# Nanobody variants against a VapC45 PIN-like domain

A leucine near the end of a helix marked the centre of this site, with an alanine, a tyrosine and a valine around it. The target was a VapC45 PIN-like domain-containing protein from Pseudomonadota, and the sequence shown may be one domain of it. All structures and outcomes here were predicted by computation, and none was measured in an experiment.

Target sequence: MKFFFDNNLSKHLAHGNGELSTITPGVEQVIHLTDRFARDAPDLTWIGELAEDGPWYIISIDRFKKQHGAEREAIRRAGHTVFILDAQWSKHEFWLQGARLVRWWPQIVAYSALVSGGAYRVPWQHSPTAKLQAIGF

Starting nanobody: EVQLVESGGGLVQPGGSLTLSCAASGFTIINSHMAWYRQAPGKKRELVAYILNDGETKYMKSVKGRFTISRDNAKNSVYLQMNSLRAEDTAVYYCAAASVFTGFAYWGQGTLVTVSS

Residues are numbered sequentially along each chain, not by an antibody scheme. That leucine, target L114, lay against binder H33 and A35 in CDR1 and A98 in CDR3. In CDR2, Y50 rested on target V115, L52 met target Y111, and D54 formed a salt bridge with target K131. In CDR3, F101 reached target P128 and F104 reached target T24. Framework Y37 made a hydrogen bond to the backbone of target A113.

All changes were in the binder. Each design was built on, and compared with, the best one up to that point, called the working design.

## 1. A98R/T102V/G103W

With A98R/T102V/G103W, all in CDR3, computed binding went down from the start. A98 had sat against target A110 and L114, T102 had grazed target P106, and G103 had lain close to target T24 and the helix. The variant could not be placed reliably, so its contacts were unknown. Arginine and tryptophan may have needed more room than alanine and glycine had occupied.

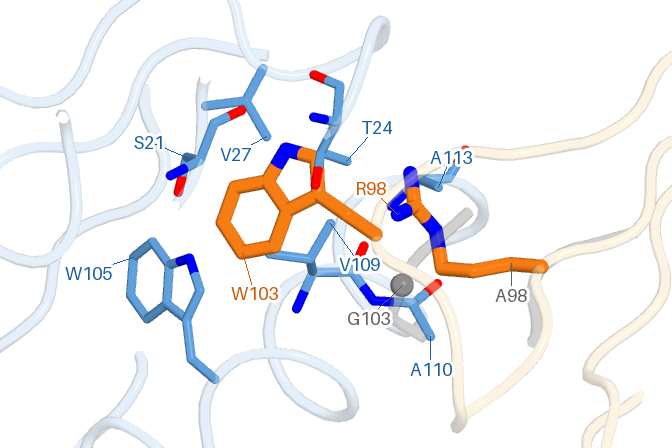
G103W and A98R laid onto the earlier pose near target T24, V109, A110 and A113, with old side chains gray, new ones orange and target residues blue. In every panel, a dashed line is a polar contact in that particular model; only those that persist from model to model count as bonds in the text.

## 2. A35W/D54G/F101L

A35W/D54G/F101L came out behind the start in the prediction, with no dependable binding geometry. Tryptophan may have crowded the spot where A35 met target L114. Glycine also removed the charge that had paired with target K131, and leucine replaced the ring on target P128. The three effects could not be separated.

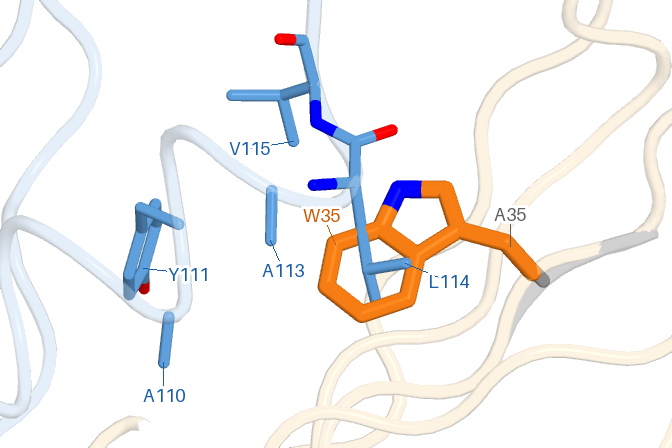
A35W laid onto the earlier pose beside target A110, Y111, L114 and V115.

## 3. Y50V/L52I/T102D

Predicted affinity was lower for Y50V/L52I/T102D than for the start. Y50 and L52 had covered target V115 and Y111, and the variant's placement was uncertain. Valine is much shorter than tyrosine and isoleucine branches earlier than leucine, so that nonpolar cover may have loosened. Aspartate also brought a charge to a position beside target P106.

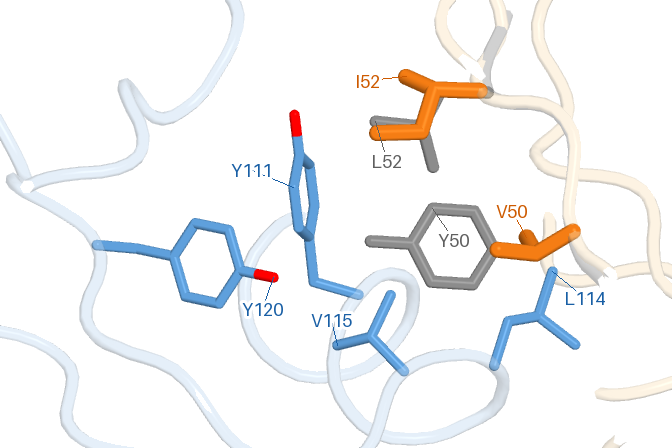
Y50V and L52I superposed on the earlier pose, with target Y111, L114, V115 and Y120.

## 4. M34L/N53Q/F101L

M34L/N53Q/F101L came out ahead in the prediction and became the working design. Binder residue 34 only brushed target L114 before and after, and neither amide at 53 held a lasting contact. L101 gave up the phenylalanine's packing on target P128 for a light touch on target P106. These contacts did not explain the gain, and all three changes were carried forward.

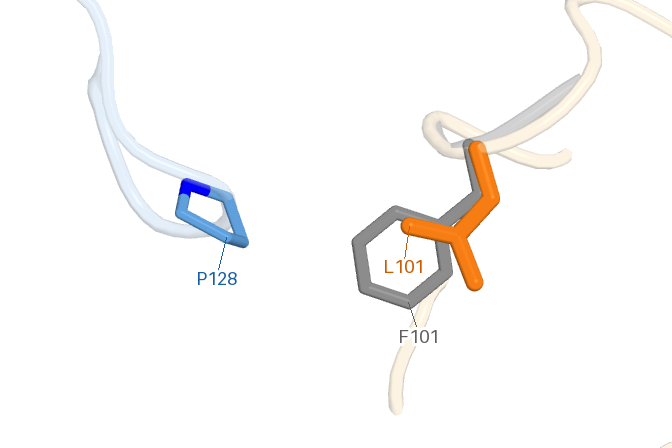
F101L shown with target P128.

## 5. H33A/Y50L/T102I

Computed binding went down sharply with H33A/Y50L/T102I, and no trustworthy complex emerged. H33 had spanned target A110, Y111 and L114, a reach that alanine could not match. Leucine also took away the ring on target V115. Thinner packing at the centre seemed a likelier cause than the change at T102, which had only skimmed target P106.

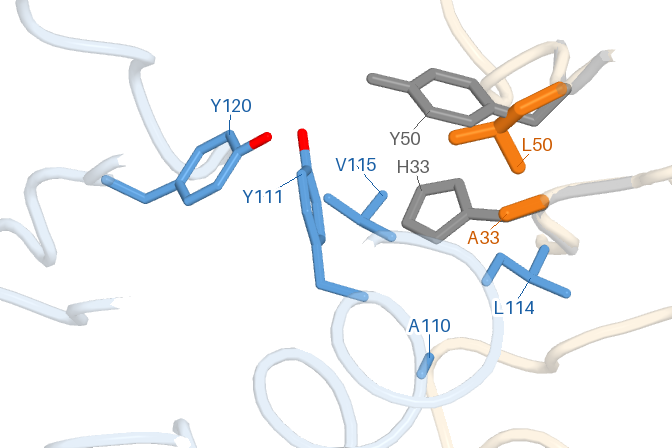
Y50L and H33A laid onto the earlier pose near target A110, Y111, L114 and V115.

## 6. D54E/T102Y/F104I

D54E/T102Y/F104I fell far behind the working design in the prediction. D54 had both leaned on target K131 and paired with its charge, while F104 had lain on target I23 and T24. The new contacts were unresolved. Glutamate kept the charge on a longer arm, isoleucine removed a flat ring, and tyrosine added bulk near target P106. Any of these could have disturbed the fit.

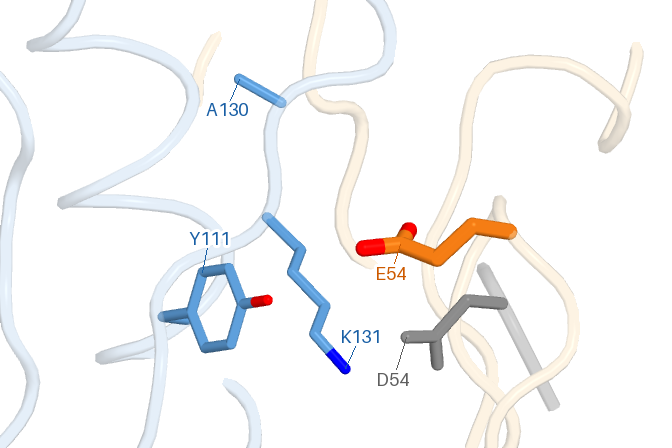
D54E beside target Y111, A130 and K131.

## 7. L34I/A35F/T102E

For L34I/A35F/T102E, predicted affinity was much lower and the binding mode unclear. L34 and T102 had made only glancing contacts, whereas A35 had fitted directly against target L114. As in design 2, a large ring at 35 may have held that leucine away, although the new charge near target P106 could also have contributed.

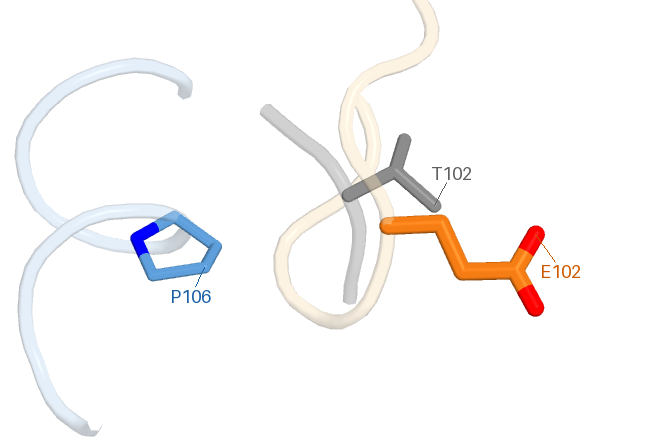
T102E superposed on the earlier pose next to target P106.

## 8. Y50A/T102L

The pair Y50A/T102L sent computed binding far down, leaving no reliable placement. Alanine stripped away the ring that had rested on target V115, plausibly opening a gap in the nonpolar interface. As in the earlier Y50 variants, however, T102 changed too, here losing its hydroxyl near target P106, so the tyrosine's share was uncertain.

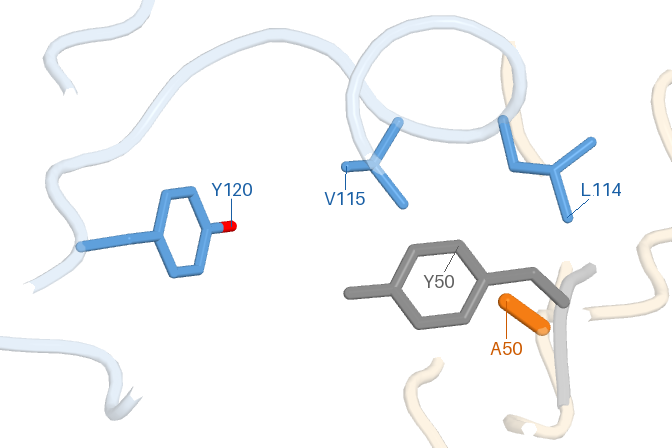
Y50A with target L114, V115 and Y120.

## 9. S32F/L34M

S32F/L34M, both in CDR1, came out far behind in the prediction and could not be positioned with confidence. S32 had held no persistent target contact and L34 had only grazed target L114, so the contacts offered little explanation. Since methionine had been present at the start, phenylalanine was the likelier cause, perhaps by distorting the loop that carried binder H33.

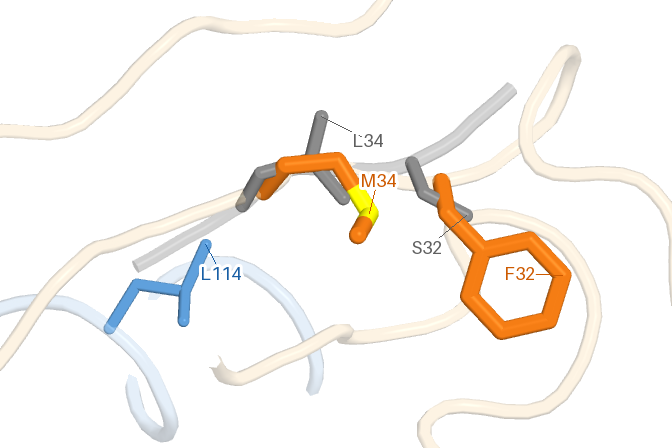
L34M and S32F shown with target L114.

## 10. Y50W/S99P/F104H

Predicted affinity was far lower after Y50W/S99P/F104H, and the new contacts could not be established. Tryptophan enlarged the ring facing target V115, and histidine put a more polar ring where F104 had met target I23 and T24. S99 had lightly touched target P106 and A110, and proline there may have restricted the CDR3 backbone.

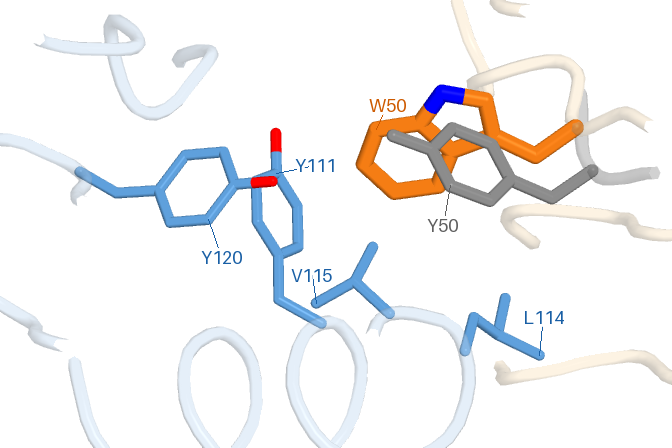
Y50W among target Y111, L114, V115 and Y120.

## 11. L52S/D54G/G103R

With L52S/D54G/G103R, computed binding dropped steeply and no convincing arrangement was found. CDR2 lost both the leucine against target Y111 and the acid paired with target K131. Arginine meanwhile put a long, charged side chain where G103 had run close to target P106, V109 and A110. Lost contacts and crowding were both plausible causes.

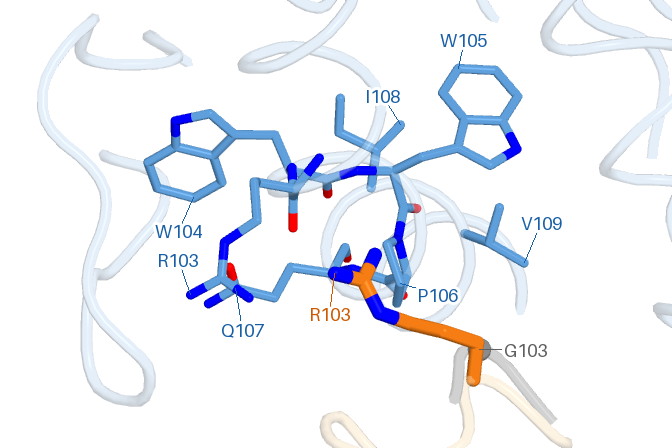
G103R laid onto the earlier pose along target residues R103 to V109.

## 12. H33Q/F104Y

H33Q/F104Y ended up far behind in the prediction, without a well-defined complex. Flexible glutamine may have been a poor substitute for the flat histidine across target A110, Y111 and L114. Tyrosine kept the ring at 104 but added a hydroxyl, which could have been costly to bury near target I23 and T24.

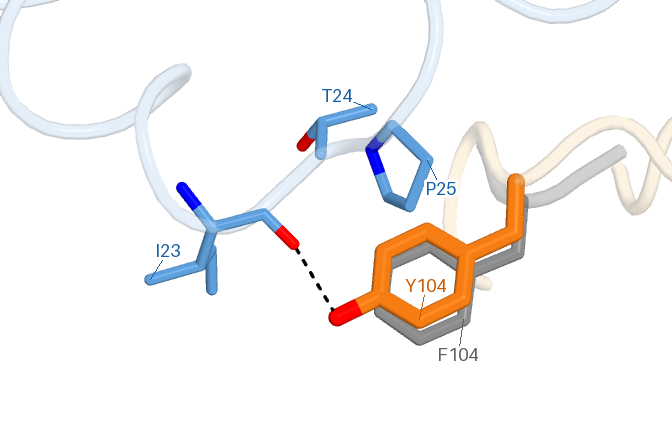
F104Y beside target I23, T24 and P25.

## 13. V100A/F104Y

V100A/F104Y also had much lower predicted affinity and an uncertain placement. V100 had made only faint contact with target P106, Q107 and A110. A second loss involving F104Y strengthened the suspicion against the hydroxyl, but valine might have helped shape CDR3, and neither change was tested alone.

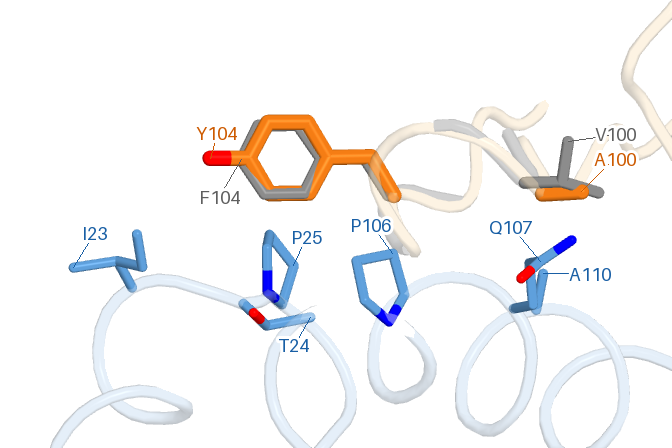
F104Y and V100A with target I23, T24, P106, Q107 and A110.

## 14. D54W/F104N/A105S

Computed binding went up with D54W/F104N/A105S, which became the working design. W54 gave up the salt bridge and lay against both target Y111 and K131. An indole can cover an aromatic neighbour and the hydrocarbon stem of a lysine, which may have outweighed the lost charge pair. N104 only brushed target I23, T24 and P25, and residue 105 stayed in light contact with target A113. Tryptophan was thus the most plausible contributor, though it was not isolated.

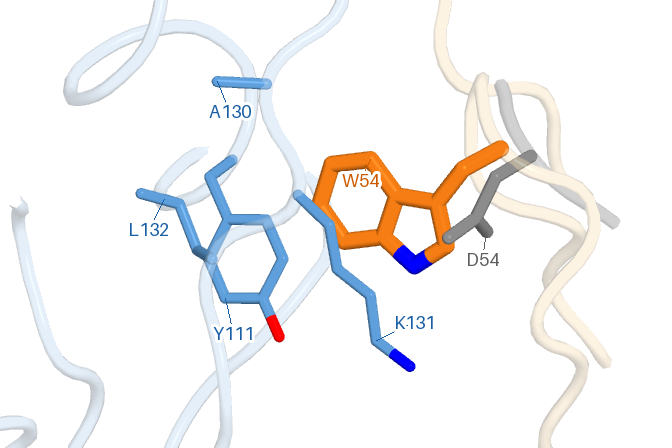
D54W with target Y111, A130, K131 and L132.

## 15. L34M/W54D/T57P

L34M/W54D/T57P came out behind the new working design in the prediction. D54 recovered its salt bridge to target K131 but lost the tryptophan's packing on that lysine and on target Y111. Binder residue 34 still grazed target L114, and residue 57 had no regular contact in either form. This supported a preference for broad packing at 54, although proline could also have altered CDR2.

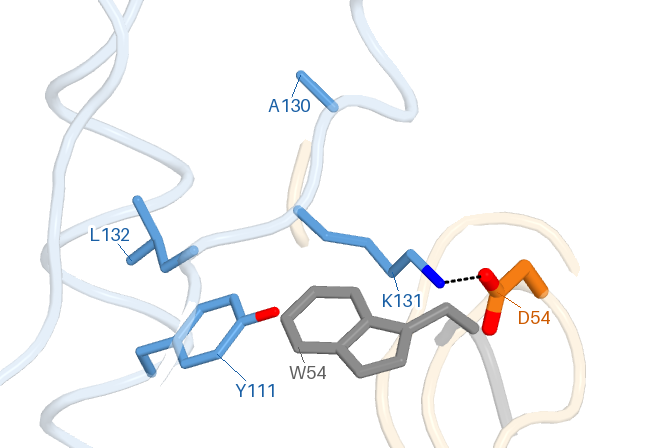
W54D with target Y111, A130, K131 and L132.

## 16. Y50H/T102S/G103D

Predicted affinity was much lower for Y50H/T102S/G103D, whose position on the target remained unsettled. Histidine offered target V115 a smaller, more polar ring. T102 and G103 had both skimmed target T24 and P106, with G103 also near target V109 and A110. Aspartate may have been too large or too charged for that mostly nonpolar space.

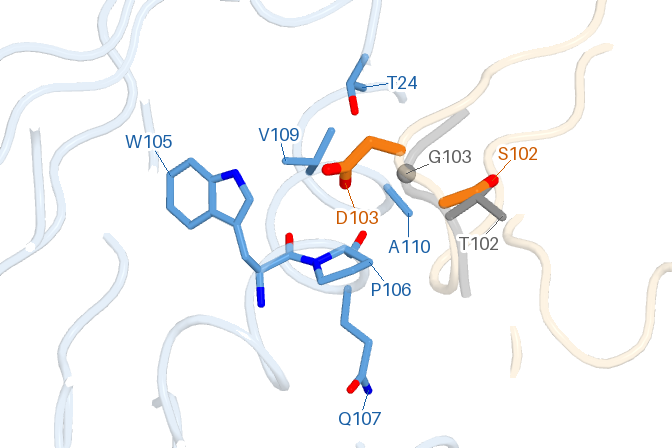
G103D and T102S superposed on the earlier pose near target T24, P106, V109 and A110.

## 17. L34D/Q53R/T102V

L34D/Q53R/T102V took computed binding a long way down and gave no credible complex. The old contacts were all slight: L34 with target L114, Q53 with target P128 and T129, and T102 with target T24 and P106. Residue 34 usually points into a nanobody's core, so a charge there may have unsettled the fold beneath binder H33 and A35.

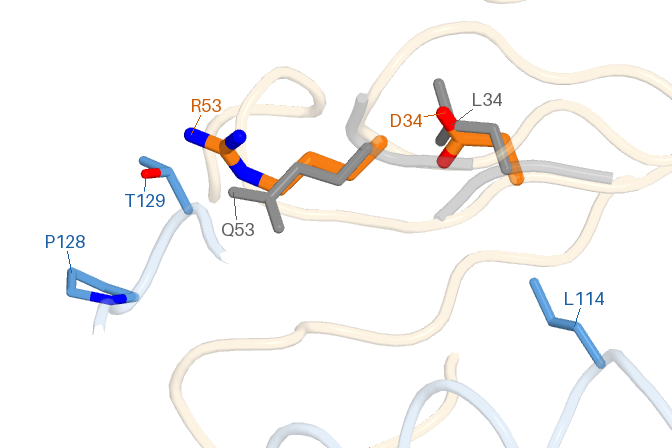
Q53R and L34D shown with target L114, P128 and T129.

## 18. L34M/N104F

L34M/N104F came out ahead in the prediction, and both changes were kept. F104 again lay on target I23 and T24, which asparagine had only brushed, and binder L52 gained packing against target V115. Binder residue 34 remained marginal to target L114. The restored nonpolar ring probably explained the gain, though methionine may have helped from within the fold.

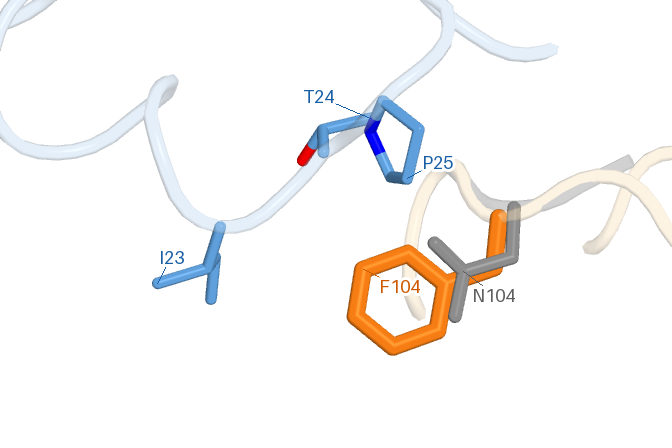
N104F beside target I23, T24 and P25.

## The resulting design

Design 18 was the best overall and stood far ahead of the start in the prediction, with a moderately confident interface. Its net changes were N53Q/D54W/F101L/A105S.

Final sequence: EVQLVESGGGLVQPGGSLTLSCAASGFTIINSHMAWYRQAPGKKRELVAYILQWGETKYMKSVKGRFTISRDNAKNSVYLQMNSLRAEDTAVYYCAAASVLTGFSYWGQGTLVTVSS

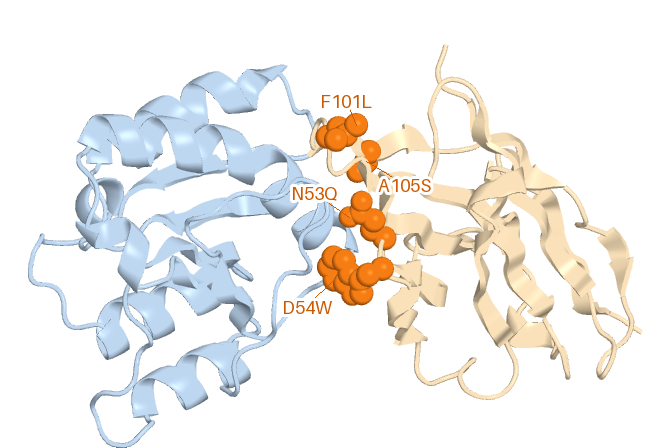
The whole final complex, with the target pale blue, the binder pale orange and the side chains that differ from the start as orange spheres.

## What this target wants from a binder

The predictions favored close, largely nonpolar packing around target A110, L114 and V115. In the best design, binder H33 covered target A110 and L114, while the small A35 and A98 sat against target L114 and A110, respectively. Binder Y37 and Y50 also met target L114, and Y50 and L52 covered target V115. On the flanks, the favored side chains were aromatic: tryptophan at 54 against target Y111 and K131, and phenylalanine at 104 against target I23 and T24. The salt bridge was dispensable, and the ring at 104 appeared helpful rather than essential.

The predictions disfavored designs with bulk at binder 35 or 98, large or charged replacements for G103, substitutions of H33, Y50 or L52, or tyrosine at 104. Every design that changed T102 also fell behind, despite that residue's light contacts. Because changes always came in groups, these preferences for single positions remained inferences.